# Reading the interface between a minibinder and a BLUF domain protein

The surface this binder covers, on a BLUF domain-containing protein from Methylobacterium, is built mostly from helices and neighboring loops. It presents a cluster of aromatic side chains bordered by arginines and a glutamate. The 94-residue minibinder lies against it along its first helix.

Target sequence: MERSFLYVSRRQATEADIRDIVDAAHVRNVRLNVTGALIATDGRFAQILEGSRAAIDELMESIRRDRRHTQVHVVQDRDAPRRDFADWSIAYSGGSLFVDGLIGALATGSRPEPDRHHLRRLLAFMREFARAPR

Starting binder sequence: HIPSPKERKKNAAVKAGNDLLDEINMIIMGFRAEQFRIKMNIEDIEDDDSIGQEEKEYLKEQLRKISKEIEKKIKKVKKIFNAVKKVVNFIKSL

This is the structural model for those sequences.
Amino acid sequence: MERSFLYVSRRQATEADIRDIVDAAHVRNVRLNVTGALIATDGRFAQILEGSRAAIDELMESIRRDRRHTQVHVVQDRDAPRRDFADWSIAYSGGSLFVDGLIGALATGSRPEPDRHHLRRLLAFMREFARAPR
Amino acid sequence: HIPSPKERKKNAAVKAGNDLLDEINMIIMGFRAEQFRIKMNIEDIEDDDSIGQEEKEYLKEQLRKISKEIEKKIKKVKKIFNAVKKVVNFIKSL
């Protein structure tokens, strides 16, 4: 069984910070056998991580302490029989208000649990864009 | 190893070229995000019981036309990307 872990957060990172995050993630996530995708908009992050429970626990300790974002909110944490992502990549980085809204629909707010419709759409976006030709 | 002045010029040109490729890719990804938005809008129209079937088909067709125009723009930008990529690769081979 693989652990599938998705969080959203509010971005505090500069564009230079994004490059640093991506460079560090490529090295660390290969070493930990963690796959997934990151989305960065002007104001938000979303990241899905796939791997062992221990690997994801180690990563999330570091991620929660990272000052380059705040308001980390776990949207999905479940077991899955297989992974959706072959490697780890940044699926999207840009200023699209539409992409920001996909993430924002799942941010902490007035709803007691994640809207499954919005979760499905964010996951579909992440899967499609992680696989897109570059 | 200390790169020569000629080597430093080559490395700077390659870096500038790669930075441009990254910016072009961001433009392509923006267009693809708009196509995804159109796909979601089509789904919302399909699921909206307040819209008559003939109007649904008209609206969906208009959205599909817009997505096809975006695809044409993506193809044009990809040609630019490929041209820049070839120049960067040529510089690397020097």

All structures and changes in binding described here are computational predictions, not experimental observations. Each design makes one substitution in the incumbent, the best design so far, and is compared with it.

## Along the binder's first helix

The binder's R37 rests against the target's F98. Will the target be bound less tightly after R to P at position 37? Yes, far less tightly, the prediction says. Proline still touches F98, and the binder's A33 gains the target's Y92, but the binder's M40 loses its packing against the target's F98 and L102 and its backbone hydrogen bond to R121. Proline lacks the amide hydrogen a helix relies on, so it probably distorts this stretch.

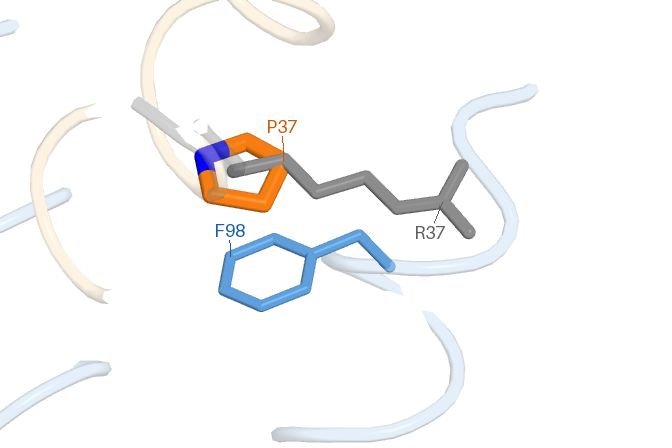
R to P at position 37 beside the target's F98, with the old side chain gray, the new one orange and target residues blue. Only one of the repeated predictions is pictured each time, with dashes for its possible hydrogen bonds; the discussion ignores those that don't recur across predictions.

The binder's M26 only grazes the target's S93 and G94. Does M to V at position 26 enhance binding? No, predicted binding is essentially unaltered, and the incumbent stays. Valine makes no lasting contact, but there was apparently little to lose.

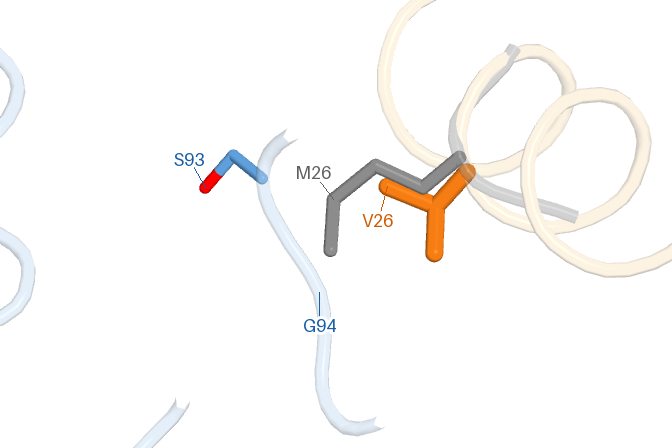
M to V at position 26, with the target's S93 and G94.

The binder's D44 forms a salt bridge with the target's R121. Is it true that D to A at position 44 leaves binding about equal? It is false; the variant is predicted to bind worse. Alanine holds nothing, the binder's E43 loses its bridges to the target's R120 and R121, and the binder's M40 loses its hydrogen bond. The aspartate seems to steady a whole polar network.

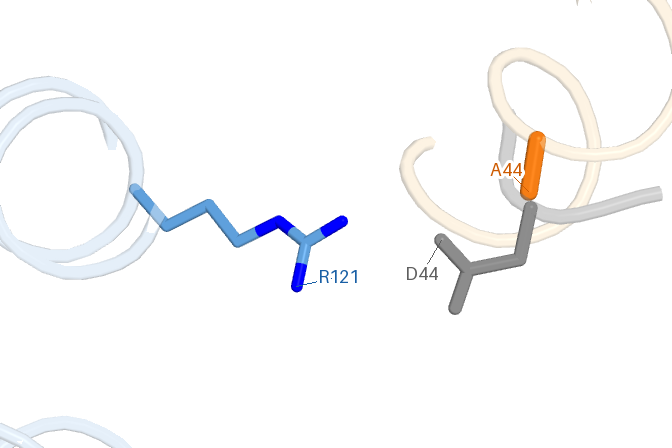
D to A at position 44, with the target's R121.

The binder's N25 brushes the target's R134. Would N to W at position 25 make the binder better? Probably, yes: computed binding improves, and this design becomes the incumbent. Tryptophan lies against A132, P133 and R134 at the end of the target chain, where its broad ring likely covers surface that asparagine cannot reach.

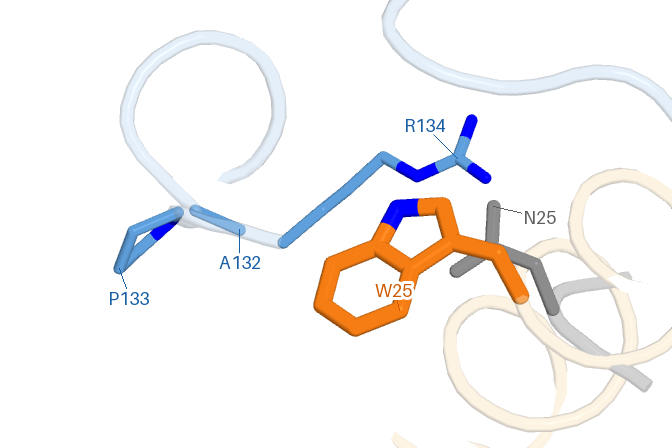
N to W at position 25, with the target's A132, P133 and R134.

## Facing the aromatic cluster

The binder's R32 leans on the target's F129. Will the target be held less tightly after R to Q at position 32? Yes, the modelled grip is weaker. Glutamine still meets F129, but the binder's M29 no longer does. Arginine's length and flat tip may help organize the packing around that ring.

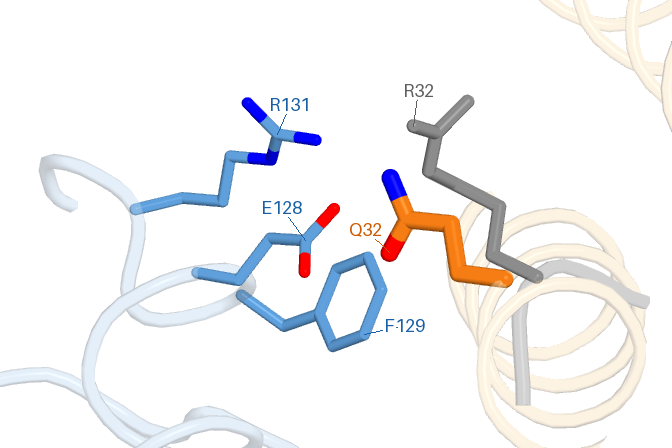
R to Q at position 32, with the target's E128, F129 and R131.

The binder's F36 nestles among the target's F98, A124, F125 and F129. Does F to Y at position 36 enhance binding? No, it greatly reduces predicted binding. Tyrosine keeps those neighbors, touches the target's E128 and forms a hydrogen bond to the backbone of F125, so the contacts alone do not explain the loss. Perhaps burying a hydroxyl in this greasy site costs more than the bond repays.

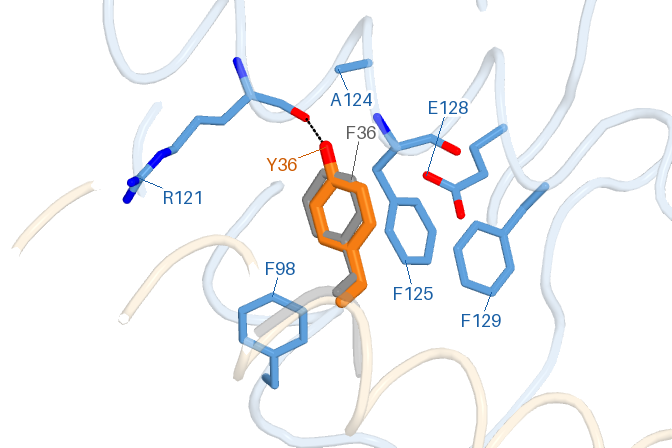
F to Y at position 36, with the target's F98, R121, A124, F125, E128 and F129.

The binder's small A33 sits against the target's F125 and F129. Is it true that A to W at position 33 makes little difference? No, the variant is expected to bind worse. Tryptophan keeps both partners and adds the target's Y92, while the binder's M29 loses F129. The large ring may crowd a spot that alanine already fits.

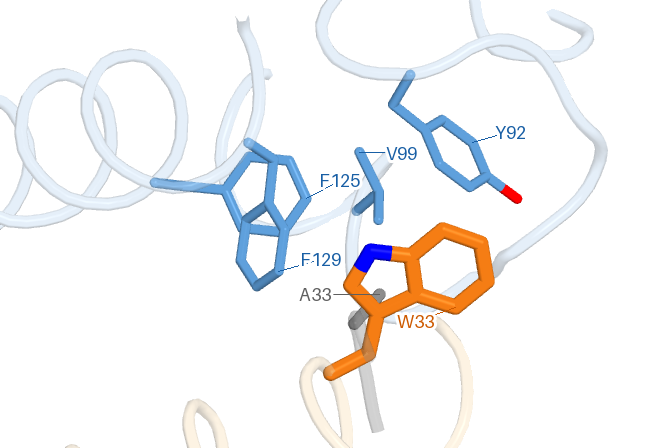
A to W at position 33, with the target's Y92, V99, F125 and F129.

## The target's last helix and tail

The binder's K39 makes a salt bridge with the target's E128. Would K to R at position 39 make the binder better? Probably, yes: predicted binding strengthens, and R39 joins W25 in the incumbent. The bridge has the same partner, so no new contact explains the gain. Arginine's forked tip may simply pair better with the carboxylate.

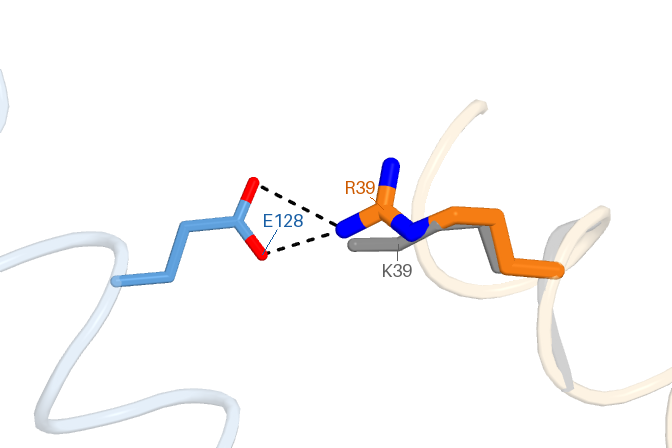
K to R at position 39, with the target's E128.

In this incumbent, W25 covers the target's P133 and R134. Will the target be bound less tightly after W to Y at position 25? Yes, computed binding falls. Tyrosine retains only R134, and the binder's F81 loses its own contact with that arginine. The smaller ring probably spans too little of the tail.

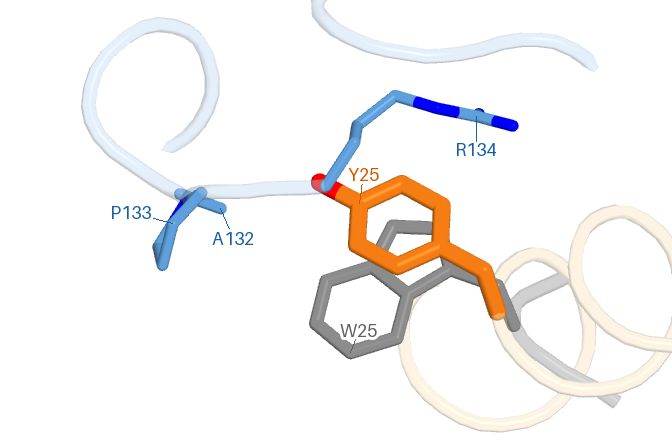
W to Y at position 25, with the target's A132, P133 and R134.

K78, on the binder's second helix, has no stable contact with the target. Does K to R at position 78 enhance binding? No, modelled binding is about the same, so lysine stays. Arginine forms a hydrogen bond to the backbone of the target's P133, but this may merely replace a bond to water.

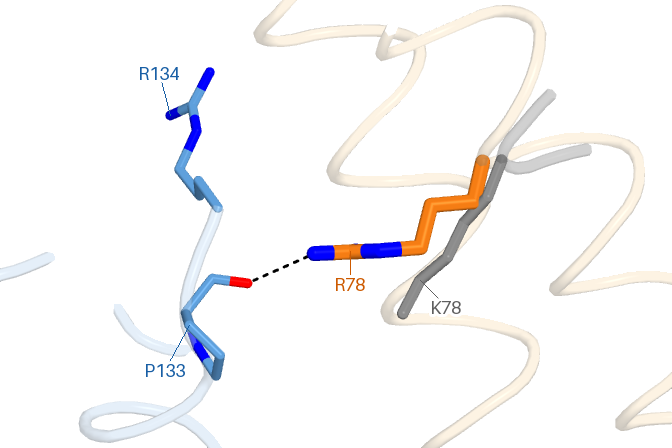
K to R at position 78, with the target's P133 and R134.

The binder's M40 fits against the target's F98, L102 and R121, with a backbone hydrogen bond to the last. Do the incumbent and a design with M to D at position 40 bind about equally? No, the variant is predicted to bind far worse. The binder shifts, and aspartate just skims the target's H117. The binder's F36 loses the target's F129, and its E43 and D44 both lose their bridges to the target's R121. A short, charged side chain seems a poor match for this largely nonpolar spot.

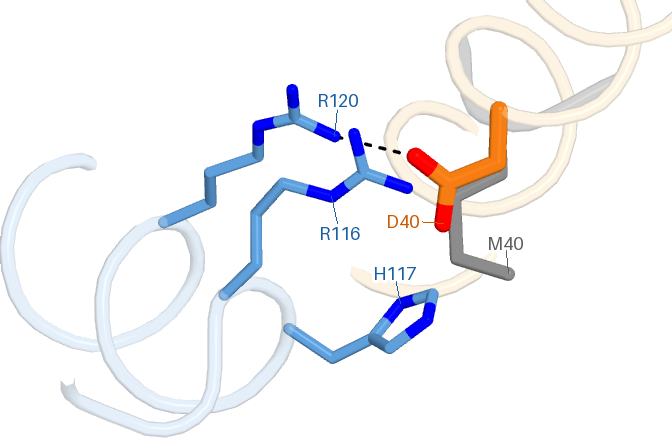
M to D at position 40, with the old binder laid onto the new pose and the target's R116, H117 and R120 drawn.

The incumbent's R39 pairs with the target's E128. Would R to Y at position 39 make the binder better? Probably not; it looks worse in the prediction. Tyrosine finds no steady partner, and the missing salt bridge is the likely cost.

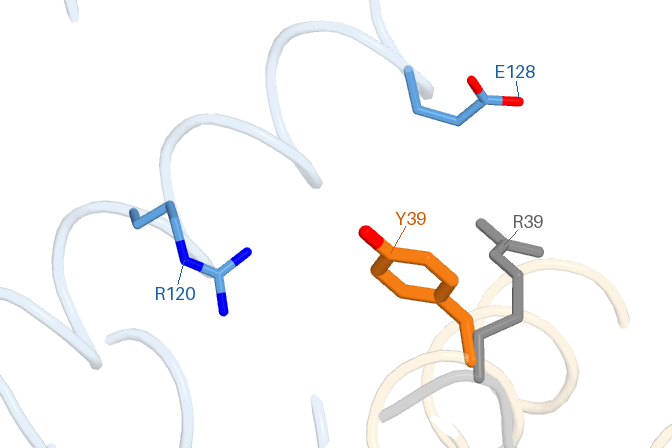
R to Y at position 39, with the target's R120 and E128.

## Around the target's F98 and Y92

The incumbent still has R37 against the target's F98. Will the target be bound less tightly after R to Q at position 37? No, more tightly by prediction, and Q37 is carried forward with W25 and R39. Glutamine keeps the F98 contact. The binder's M26 gains the target's Y92 and its A33 gains F129, while its M29 loses Y92 and its M40 loses the target's L102. The benefit may come from this repacking, or from shedding positive charge near an arginine-rich surface without disturbing the helix as proline would.

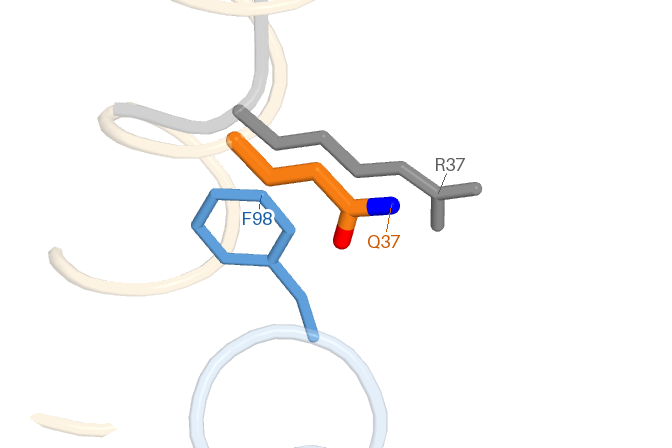
R to Q at position 37, with the target's F98.

The binder's M29 now touches the target's F129 and A132. Does M to W at position 29 enhance binding? No, computed binding is about level, and methionine remains. Tryptophan spreads over the target's I90, A91, Y92, S93 and F129, with a hydrogen bond to the backbone of A91. However, the binder's W25 loses A132, and its M26 loses Y92 and S93, so gains and losses plausibly cancel.

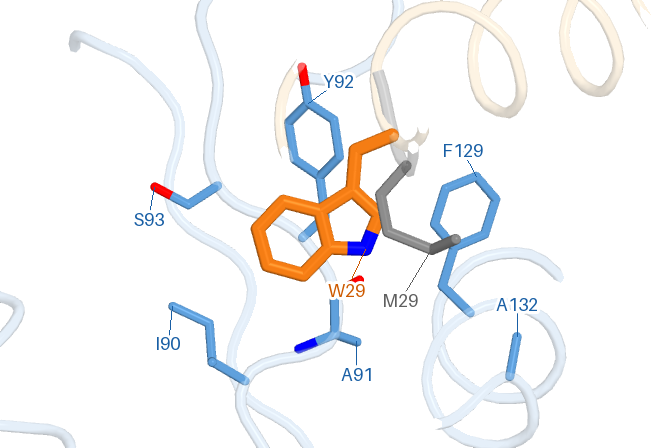
M to W at position 29, with the target's I90, A91, Y92, S93, F129 and A132.

The binder's Q37 lies against the target's F98. Is it true that Q to E at position 37 leaves binding about equal? It is true, as modelled, and the incumbent keeps glutamine. Glutamate touches the same ring, suggesting that a side chain of this shape serves whether neutral or negative.

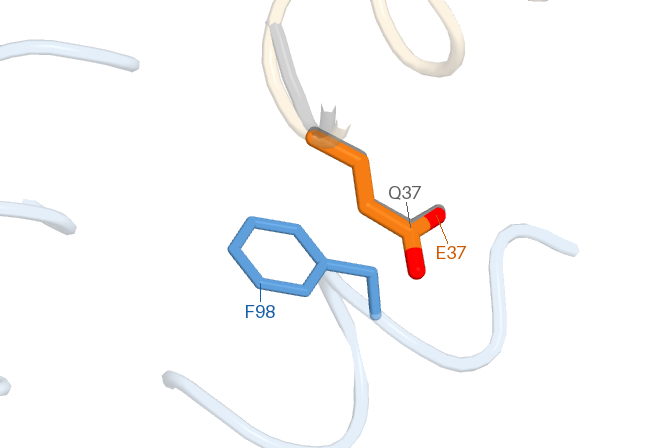
Q to E at position 37, with the target's F98.

The binder's M29 still contacts the target's F129 and A132. Would M to Y at position 29 make the binder better? Probably not; predicted binding is far worse. Tyrosine settles on the target's A91 and Y92 instead, while the binder's W25, M26 and A33 lose the target's A132, Y92 and F129, respectively. Size alone is an unlikely cause, since tryptophan is tolerated. Tyrosine seems to disrupt its neighbors without keeping F129 or adding a compensating hydrogen bond.

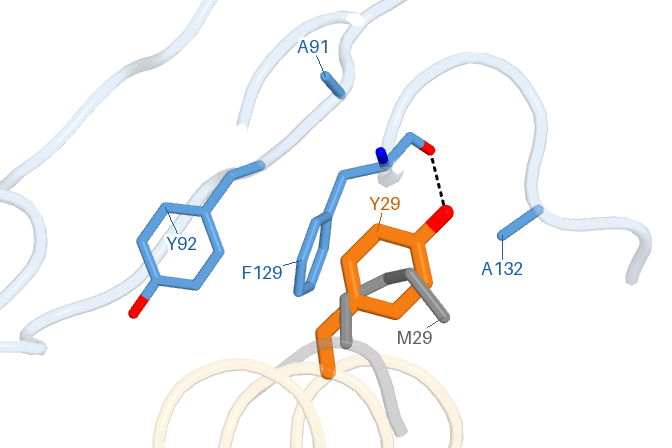
M to Y at position 29, with the target's A91, Y92, F129 and A132.

## The whole interface

The best design of the series combines N to W at position 25, R to Q at position 37 and K to R at position 39. It is predicted to bind far better than the start, and its interface is modelled with confidence.

Final binder sequence: HIPSPKERKKNAAVKAGNDLLDEIWMIIMGFRAEQFQIRMNIEDIEDDDSIGQEEKEYLKEQLRKISKEIEKKIKKVKKIFNAVKKVVNFIKSL

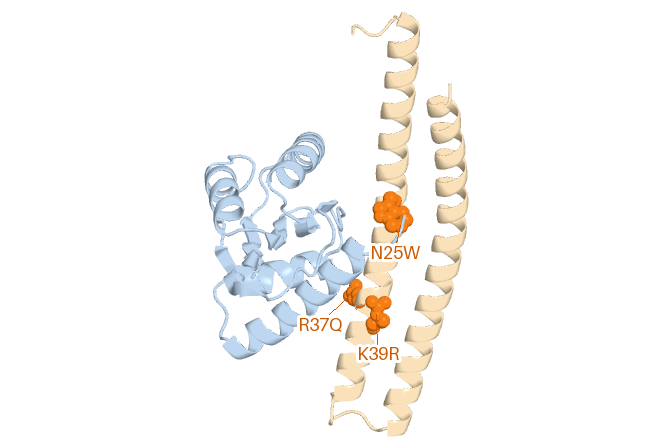
The final complex, with the target pale blue, the binder pale orange and the side chains that differ from the start as orange spheres.

The predictions favor an unbroken helix that meets the target's aromatic cluster with a nonpolar center: phenylalanine at binder position 36, methionine at 40, a small alanine at 33, and methionine or tryptophan at 29. Beside these, they prefer arginine to glutamine at 32, and glutamine or glutamate to arginine at 37. At the edges, they favor a broad tryptophan at 25 for the target's tail, arginine at 39 for its E128, and acidic side chains at 43 and 44 for its R120 and R121, although 43 is never varied.

They disfavor proline at 37, tyrosine at 29 or 36, tryptophan's bulk at 33, aspartate at 40, and removal of the salt bridges at 39 and 44. An added contact is no guarantee of stronger predicted binding, especially when neighboring residues give up theirs.